# Designing a Minibinder Against a Winged Helix-Turn-Helix Protein

The target is a winged helix-turn-helix domain-containing protein from Bacteroidota.

Target sequence: MIDTLFSGKIRAKLLSRLLVNPNTLVHLRQLSRELNVSSNTVRIELNKLKEASIIAEVDTNDGRIKKYAADTSHPLFEELRSILLKYLGIDQLLEVIFEKIGNLEKVYITGDLAQGKPVAIIDLVLVGDIDREYFNSLVFKAEELLKKKIRAAIYSSVDFNMEVLEGVPHLLVFDVED

Starting design of the binder: MLDKLKQLVKIFFPGKPEEYAKELLKAIKSGDDEEFKEVLKKFAKEDDDDDDEFFVPIALEFIKKLV

This is the structural model for those sequences.
Amino acid sequence: MIDTLFSGKIRAKLLSRLLVNPNTLVHLRQLSRELNVSSNTVRIELNKLKEASIIAEVDTNDGRIKKYAADTSHPLFEELRSILLKYLGIDQLLEVIFEKIGNLEKVYITGDLAQGKPVAIIDLVLVGDIDREYFNSLVFKAEELLKKKIRAAIYSSVDFNMEVLEGVPHLLVFDVED
Amino acid sequence: MLDKLKQLVKIFFPGKPEEYAKELLKAIKSGDDEEFKEVLKKFAKEDDDDDDEFFVPIALEFIKKLV
């Protein structure tokens, strides 16, 4: 159902691509390749979203390449992002897994889902002193609910550092200090 | 409510955001969810967005939060 909702809808895909991970800067040619549509088609849709103030152009060091990012100051940014997270299944992961595990410090989603793209396999990186048997039982429930497979790498606080995520799209979705 | 509806409409139907927001508000006051959905589908057709089932569920979620 969620995959069908995003299928064939350029505006919905652009909103998800830019708003789900608001630290993302993406240029026109990259979006054209990812969506498999012409740069002109993508530019038209980006201009509509820019006129609505939900995204902004960001100047680059080169000054010749336009990049785009979500405008997190938009009055509806948080509400739109929350709905997108729901349709991608990320809210369900919070409710079924992350809020139930004790000693969980951080969770990152990685890969395509971290870029707001629907996936069949959800990739996670968890940080904390995690009971693997209990985690596996929660994953089983989440996989049944979401109809998706979950792959997870688990690190202790001592073993984890941000180099693990270097070069990999990632989105922080749980932080015990929040 | 009307200002938030205008902002939502600008994102999905940028052609006539004030007129569309007023139509949505009238449909909300009628209290009929099906009438509200039909108004949203009408906007999608008028704004060259015929197959955009994406907006209808999002608008419904916004209305639940506003009411």
């Amino acid at each position: 159902m969620i995959d069908t909702l995003f299928s064939g809808k350029i505006r919905a895909k652009l909103l998800s691509r830019l708003l789900v991970n608001p630290n993302t800067l993406v240029h026109l040619r990259q979006l054209s390749r990812e969506l498999n549509v012409s740069s002109n088609t993508v530019r038209i849709e980006l201009n509509k979203l820019k006129e609505a103030s939900i995204i902004a152009e960001v100047d680059t060091n080169d000054g010749r390449i336009k990049k785009y990012a979500a405008d997190t100051s938009h009055p509806l940014f948080e509400e739109l992002r929350s709905i997108l997270l729901k349709y991608l299944g990320i809210d369900q992961l919070l409710e079924v897994i992350f809020e139930k595990i004790g000693n969980l410090e951080k969770v990152y989603i990685t890969g395509d889902l971290a870029q707001g793209k629907p996936v069949a396999i959800i990739d996670l990186v968890l940080v904390g002193d995690i009971d693997r048997e209990y985690f596996n039982s929660l994953v089983f429930k989440a996989e049944e609910l979401l109809k998706k497979k979950i792959r997870a790498a688990i690190y202790s606080s001592v073993d984890f550092n941000m180099e693990v995520l270097e070069g990999v799209p990632h989105l922080l979705v749980f932080d015990v200090e929040d | 409510m009307l200002d938030k509806l205008k902002q939502l409409v600008k994102i999905f139907f940028p052609g006539k955001p004030e007129e569309y927001a007023k139509e949505l508000l009238k449909a909300i006051k009628s209290g009929d969810d099906e009438e509200f959905k039909e108004v949203l589908k009408k906007f999608a057709k008028e704004d060259d967005d015929d197959d955009d089932e994406f907006f209808v569920p999002i608008a419904l979620e916004f209305i639940k939060k506003l009411v």

Every structure and every verdict below is computed, a prediction of how good the interface looks, and no experiment stands behind any of them.

## 1. Positions 51 and 65

The starting design is our first incumbent. In its acidic loop sits D51, and near the end of helix 4 sits K65. What happens if both charges are altered at once, with D51->R/K65->M?

Result: this design is predicted to bind worse, so the starting design remains the incumbent. In the incumbent, the backbone of D51 hydrogen-bonds to the target's K9, while K65 only grazes the target's E79 and S82. The model gives no reliable placement for either new side chain. A plausible reason is charge: R51 brings a positive group towards a part of the target that already carries K9 and R11. The two changes came together, though, so neither can be blamed alone.

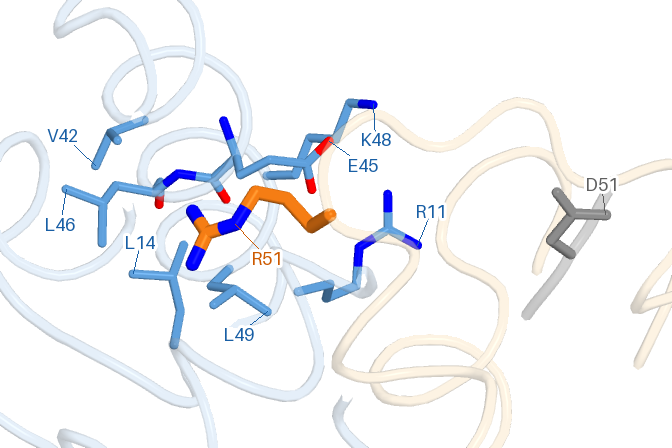
Close-up of the D51->R change in the binder, old side chain in gray and new one in orange, with target residues including K9's neighbor R11, E45 and K48 in blue. In every panel, a dashed line is a polar contact in that particular model; the text follows the consensus of the predictions, so the two can differ.

## 2. Positions 51 and 54

Now keep the loop position but remove its charge, and put a charge on helix 4 instead: D51->V/F54->E. F54 is a large aromatic residue near the start of that helix. Does the interface tolerate an acid there?

Result: the design is predicted to bind about as well as the incumbent, which stays in place. Before the change, F54 lies against the target's F6, A12 and L84, a greasy setting where an acid looks like a poor fit. Neither V51 nor E54 is placed with confidence, so the contacts don't explain why the prediction holds level.

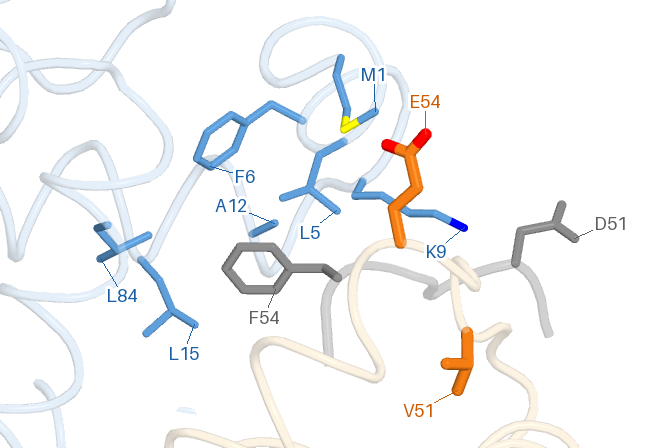
Close-up of the F54->E and D51->V changes, with target residues including L5, F6, K9, A12 and L84.

## 3. Positions 7 and 57

Q7 is a polar residue on helix 1, and P57 sits in the first turns of helix 4. What should we expect from Q7->M/P57->A, which makes one side chain greasier and the other smaller?

Result: this design is predicted to bind better and becomes the incumbent. Q7 touches the target's H74 and L76; M7 keeps both and adds P75. At position 57, alanine still rests against the target's Y87, just as proline did. The likely reason is that methionine's nonpolar side chain suits P75 and L76 better than glutamine's polar one, although the pair was never split to check.

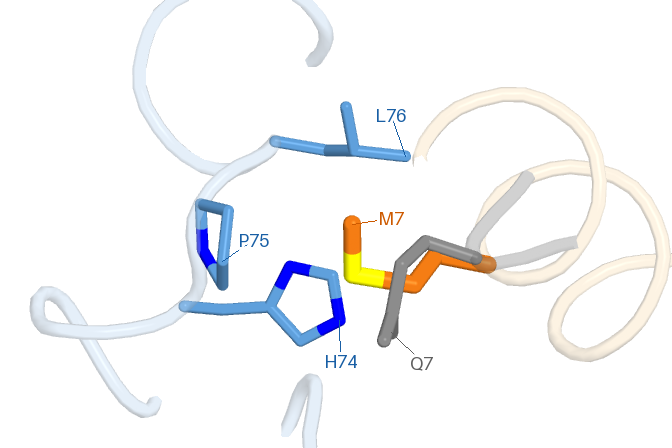
Close-up of the Q7->M change, with target residues H74, P75 and L76.

## 4. Positions 50 and 62

Next come D50->E, which lengthens an acid in the loop, and F62->L, which replaces an aromatic residue late in helix 4 with a smaller greasy one. Is giving up the ring a loss?

Result: the design is predicted to bind far better, and it takes over as the incumbent. F62 touches the target's L76, whereas L62 settles against E79 and I83. The backbone hydrogen bond from D50 to the target's K9 disappears, yet the loop around it gains: D47 forms a salt bridge with R11, D48 forms one with K9, and the side chain of D52 hydrogen-bonds to the backbone of K9. Some contacts made by K4, K10 and F12 are lost. The new pairing of acids with basic residues probably helps, but which change brings it about is not isolated.

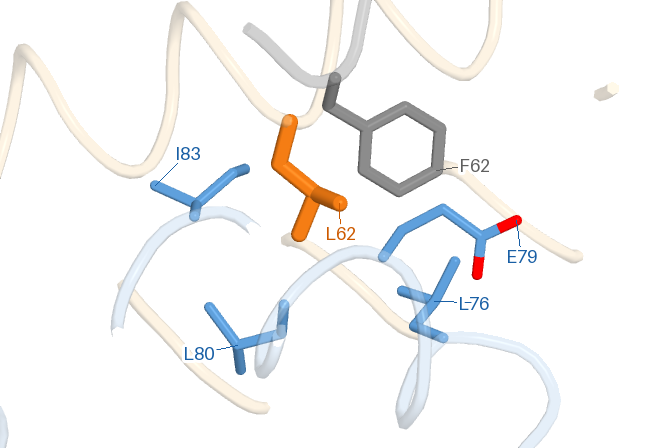
Close-up of the F62->L change, with target residues L76, E79, L80 and I83.

## 5. Positions 7 and 58

M7 on helix 1 can be made aromatic, and I58 on helix 4 can be made charged: M7->F/I58->K. Would you expect the target to accept both?

Result: it is predicted to bind far worse, and the incumbent keeps its place. M7 had been resting against the target's H74 and P75, and I58 against Y87. Neither replacement has a trustworthy position in the model. One likely difficulty is that lysine puts a positive charge where a greasy side chain had met Y87, with the target's own K86 next door in sequence. The share owed to F7 is unknown.

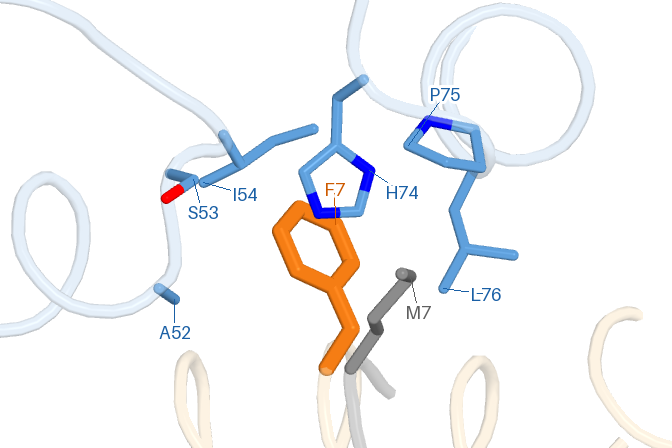
Close-up of the M7->F change, with target residues including A52, I54, H74, P75 and L76.

## 6. Positions 10 and 11

Two neighbors on helix 1 change here. K10->R keeps the positive charge, while I11->A trims a branched greasy side chain to a stub. Which of these would worry you more?

Result: together they are predicted to bind far worse, and the incumbent stands. K10 lies along the target's A52, and I11 fills space against L15 and I54. The new side chains can't be placed reliably. The natural suspect is I11->A, because alanine is too small to cover the same greasy surface, but the pair does not prove it.

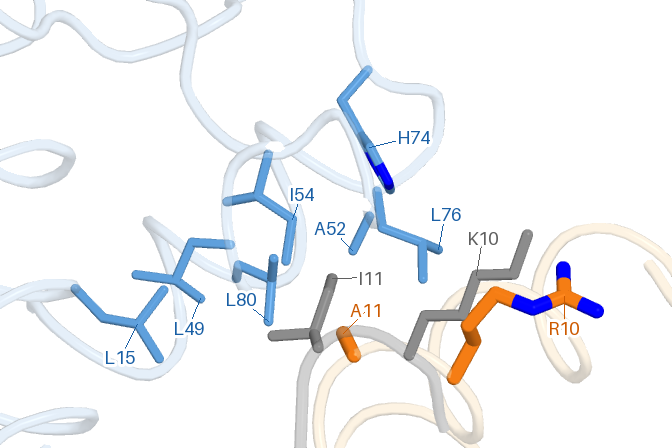
Close-up of the I11->A and K10->R changes, with target residues including L15, A52, I54 and L80.

## 7. Positions 10 and 48

What if K10 becomes greasy and an acid in the loop does too? The design is K10->I/D48->M.

Result: it is predicted to bind worse, and the incumbent is unchanged. I10 still rests against the target's A52, as K10 did. M48 still touches the target's K9, but the salt bridge that D48 made with K9 is gone, since methionine has no charge to offer. Whether that loss or the missing lysine at position 10 matters more, these contacts cannot say.

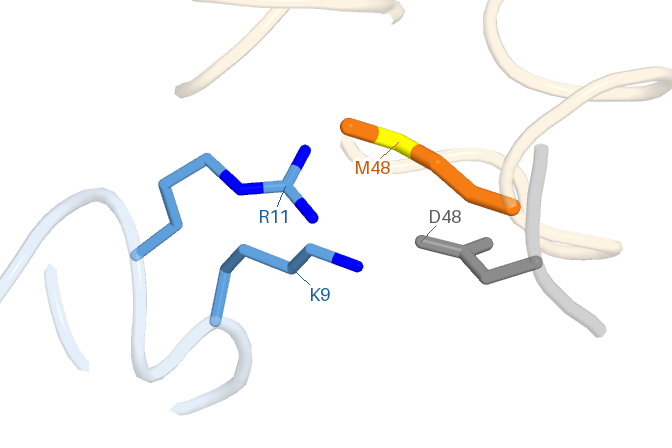
Close-up of the D48->M change, with target residues K9 and R11.

## 8. Positions 7 and 11

Return to helix 1 with M7->A/I11->K. One change shrinks a greasy side chain, and the other swaps a greasy side chain for a charged one. Can this face of the helix absorb both?

Result: apparently not, as the design is predicted to bind far worse and the incumbent holds. M7 had covered the target's H74 and P75, and I11 had covered L15 and I54. The model settles on no clear position for A7 or K11. Both changes reduce the greasy surface offered to the target, which is a reasonable explanation for the pair, though not for either one separately.

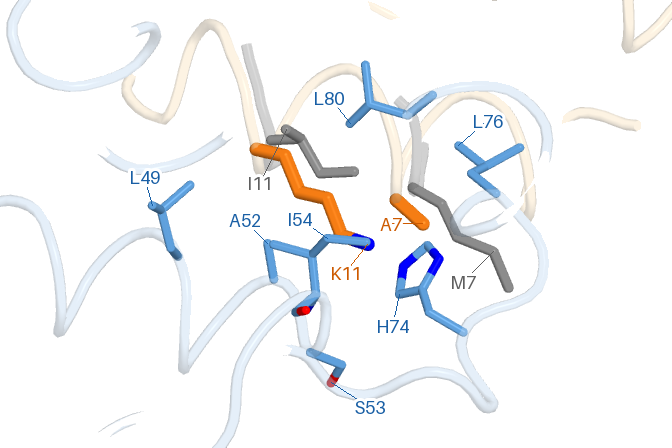
Close-up of the I11->K and M7->A changes, with target residues including L49, A52, I54, H74 and L76.

## 9. Positions 54 and 58

On helix 4, F54->I trades a ring for a branched chain, and I58->A removes most of a side chain. Both stay nonpolar. Is that enough?

Result: no, this design is predicted to bind far worse, and the incumbent remains. I54 keeps the contacts F54 had with the target's L5 and Y87, and even adds T4. A58, however, loses Y87 and merely brushes I83, probably because alanine is too short. Elsewhere, D52 loses its hydrogen bond to the backbone of K9, and F55 and K65 lose contacts with R11 and I83. The contacts lean towards position 58 as the weak point without settling it.

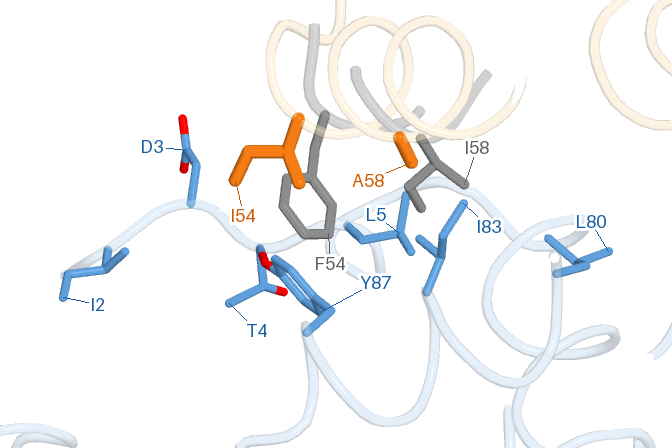
Close-up of the F54->I and I58->A changes, with target residues including T4, L5, I83 and Y87.

## 10. Positions 11 and 12

Suppose the bulk on helix 1 is moved along by one residue: I11->F/F12->A. The aromatic ring is still there, but one position earlier. Does its address matter?

Result: the design is predicted to bind far worse, so the incumbent stays. I11 had been set against the target's L15 and I54. F12 had touched L80, while its backbone hydrogen-bonded to R11. Neither new side chain is confidently placed. Size offers a simple inference: phenylalanine may be a poor fit where isoleucine sat, and alanine leaves little to reach L80.

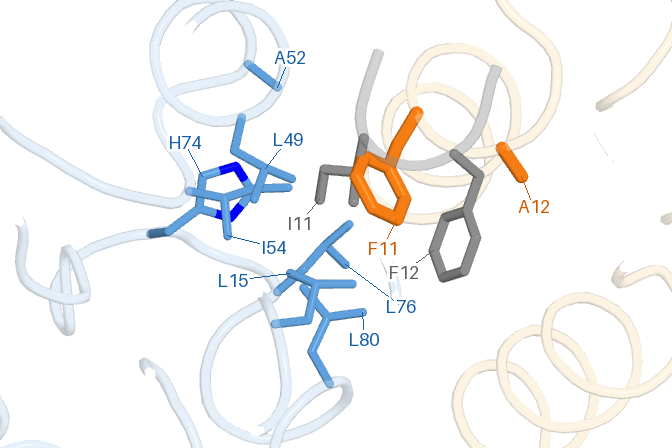
Close-up of the I11->F and F12->A changes, with target residues including L15, I54, L76 and L80.

## 11. Positions 8 and 57

L8 on helix 1 and A57 on helix 4 both sit at the margin of the interface. What does L8->A/A57->N do?

Result: it is predicted to bind better and becomes the incumbent. The direct contacts hardly move: position 8 has a faint touch on the target's L76 before and after, and position 57 has the same with Y87. Elsewhere, K10 gains contact with the target's E51 and F54 with A12, while K65 loses E79. These small shifts do not really explain the improvement.

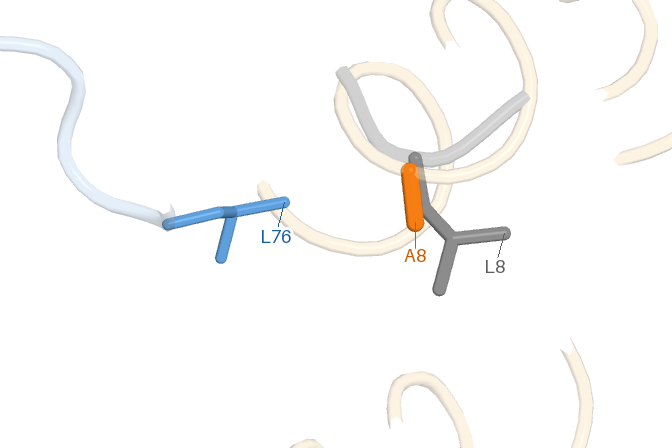
Close-up of the L8->A change, with target residue L76.

## 12. Positions 52 and 61

D52 closes the acidic loop, and E61 lies midway along helix 4. Consider D52->F/E61->D: one acid becomes aromatic, and the other becomes shorter. Which contacts are at risk?

Result: the design is predicted to bind far worse, and the incumbent is kept. The side chain of D52 had hydrogen-bonded to the backbone of the target's K9; F52 only skims K9, and phenylalanine's side chain cannot form that bond. D61, by contrast, retains the salt bridge with K86 and the hydrogen bond to Y87. That makes D52->F the likelier cause, though other loop and helix contacts shift too.

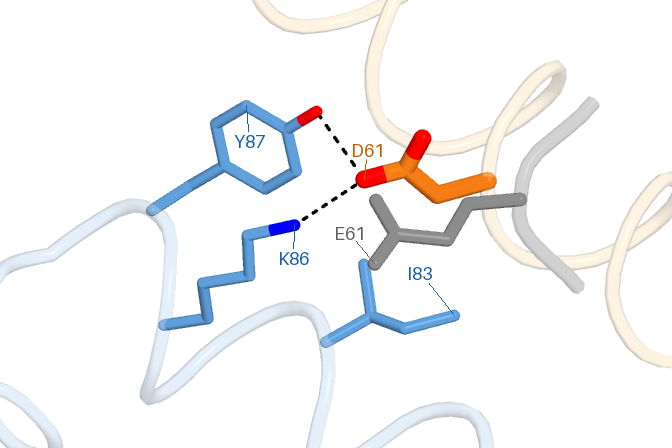
Close-up of the E61->D change, with target residues I83, K86 and Y87.

## 13. Positions 52 and 55

Here D52->F returns with a different partner, F55->L, next to the start of helix 4. Does the new company alter the verdict?

Result: it does not; the design is predicted to bind far worse, and the incumbent stays. F52 has no lasting contact with the target, so the hydrogen bond to K9's backbone is lost again. F55 had touched K9, R11 and A12, while L55 reaches only A12. D49 gains a salt bridge with R11, but D48 loses its own with K9. The loss of a polar side chain at 52 again fits the result, with the part played by L55 still open.

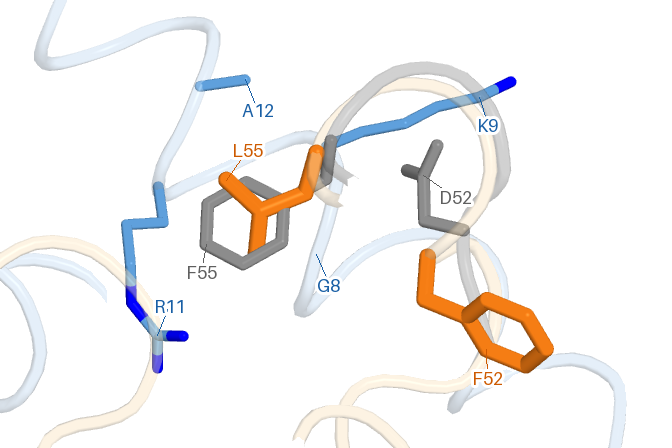
Close-up of the F55->L and D52->F changes, with target residues G8, K9, R11 and A12.

## 14. Positions 48 and 55

Keep F55->L, leave D52 alone, and change D48->G, which strips a side chain from the loop. What now?

Result: this design is predicted to bind better, and it becomes the incumbent. L55 rests against the target's R11 and A12. G48 gives up the salt bridge with K9, and D47 loses its salt bridge with R11, but D49 forms one with R11 instead. Perhaps the loop can spare one acid while another still meets the target's positive charge. The comparison also shows that F55->L is not ruinous in itself, which adds to the suspicion around D52->F.

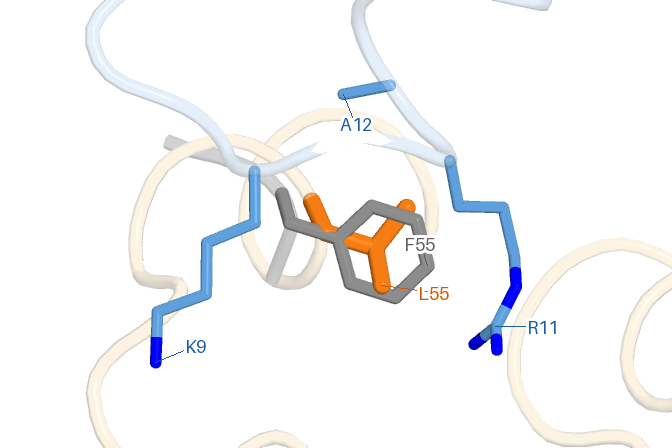
Close-up of the F55->L change, with target residues K9, R11 and A12.

## 15. Positions 43 and 61

F43 on helix 3 has no lasting contact with the target, and E61 we have met before. What does F43->Y/E61->D change?

Result: it is predicted to bind about as well as the incumbent, which is retained. Y43 stays clear of the target, as F43 did. D61 keeps its contact with I83 and its hydrogen bond to Y87 but loses the salt bridge with K86, perhaps because aspartate is shorter. D49 also ends up near the target's E45, a like charge. No clear gain offsets these losses, so the level result isn't explained by the contacts.

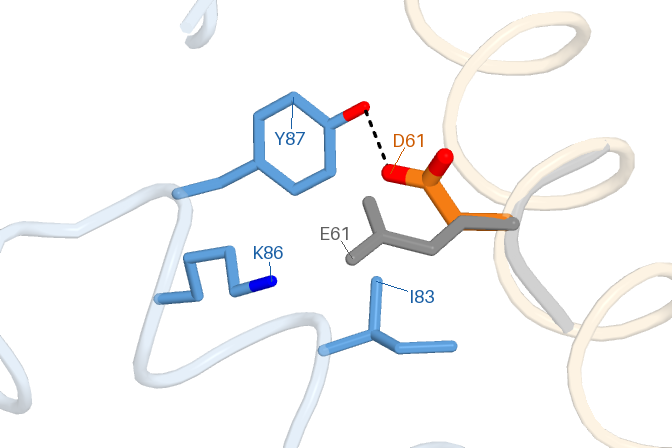
Close-up of the E61->D change, with target residues I83, K86 and Y87.

## The best design

The best design is the incumbent carrying Q7->M, L8->A, D48->G, D50->E, F55->L, P57->N (by way of alanine) and F62->L. It is predicted to bind far better than the starting design.

Final sequence: MLDKLKMAVKIFFPGKPEEYAKELLKAIKSGDDEEFKEVLKKFAKEDGDEDDEFLVNIALELIKKLV

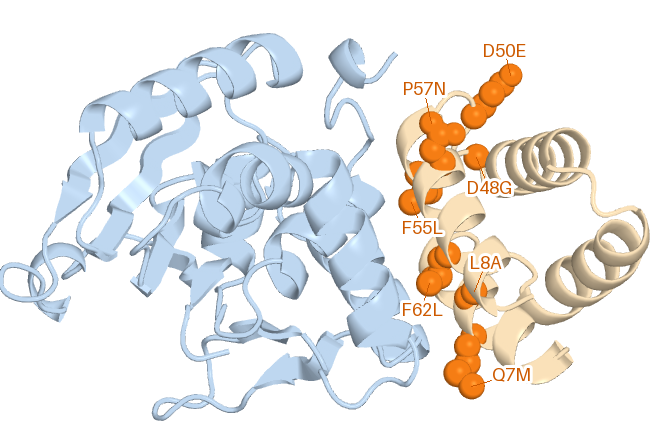
The whole final complex, target in pale blue and binder in pale orange, with the side chains that differ from the start shown as orange spheres.

## What this target wants from a binder

The predictions favor a greasy face on helix 1. Position 7 does best with methionine against H74 and P75, position 11 with isoleucine against L15, I54 and L80, and position 12 with phenylalanine against L15 and L80. Every replacement of M7, I11 or F12 falls far behind, though always alongside a second change. Keeping lysine at position 10 also looks prudent, since both designs that replace it do worse.

In the loop, the target's K9 and R11 favor acids, but not equally everywhere. D52 looks most valuable: phenylalanine there fails with two different partners. Position 48 is more forgiving, as glycine appears in a better design and methionine in a worse one. At position 51, a positive charge is best avoided.

On helix 4, leucine at 55 and 62 belongs to the best design, and isoleucine at 58 is worth keeping, since lysine and alanine both accompany large losses. An acid at 61 suits K86 and Y87, with glutamate and aspartate perhaps interchangeable. Position 54 stays uncertain, because its two replacements, each paired with another change, give different outcomes. Above all, the predictions warn against shrinking or charging the greasy contacts, and against losing the polar side chain at 52.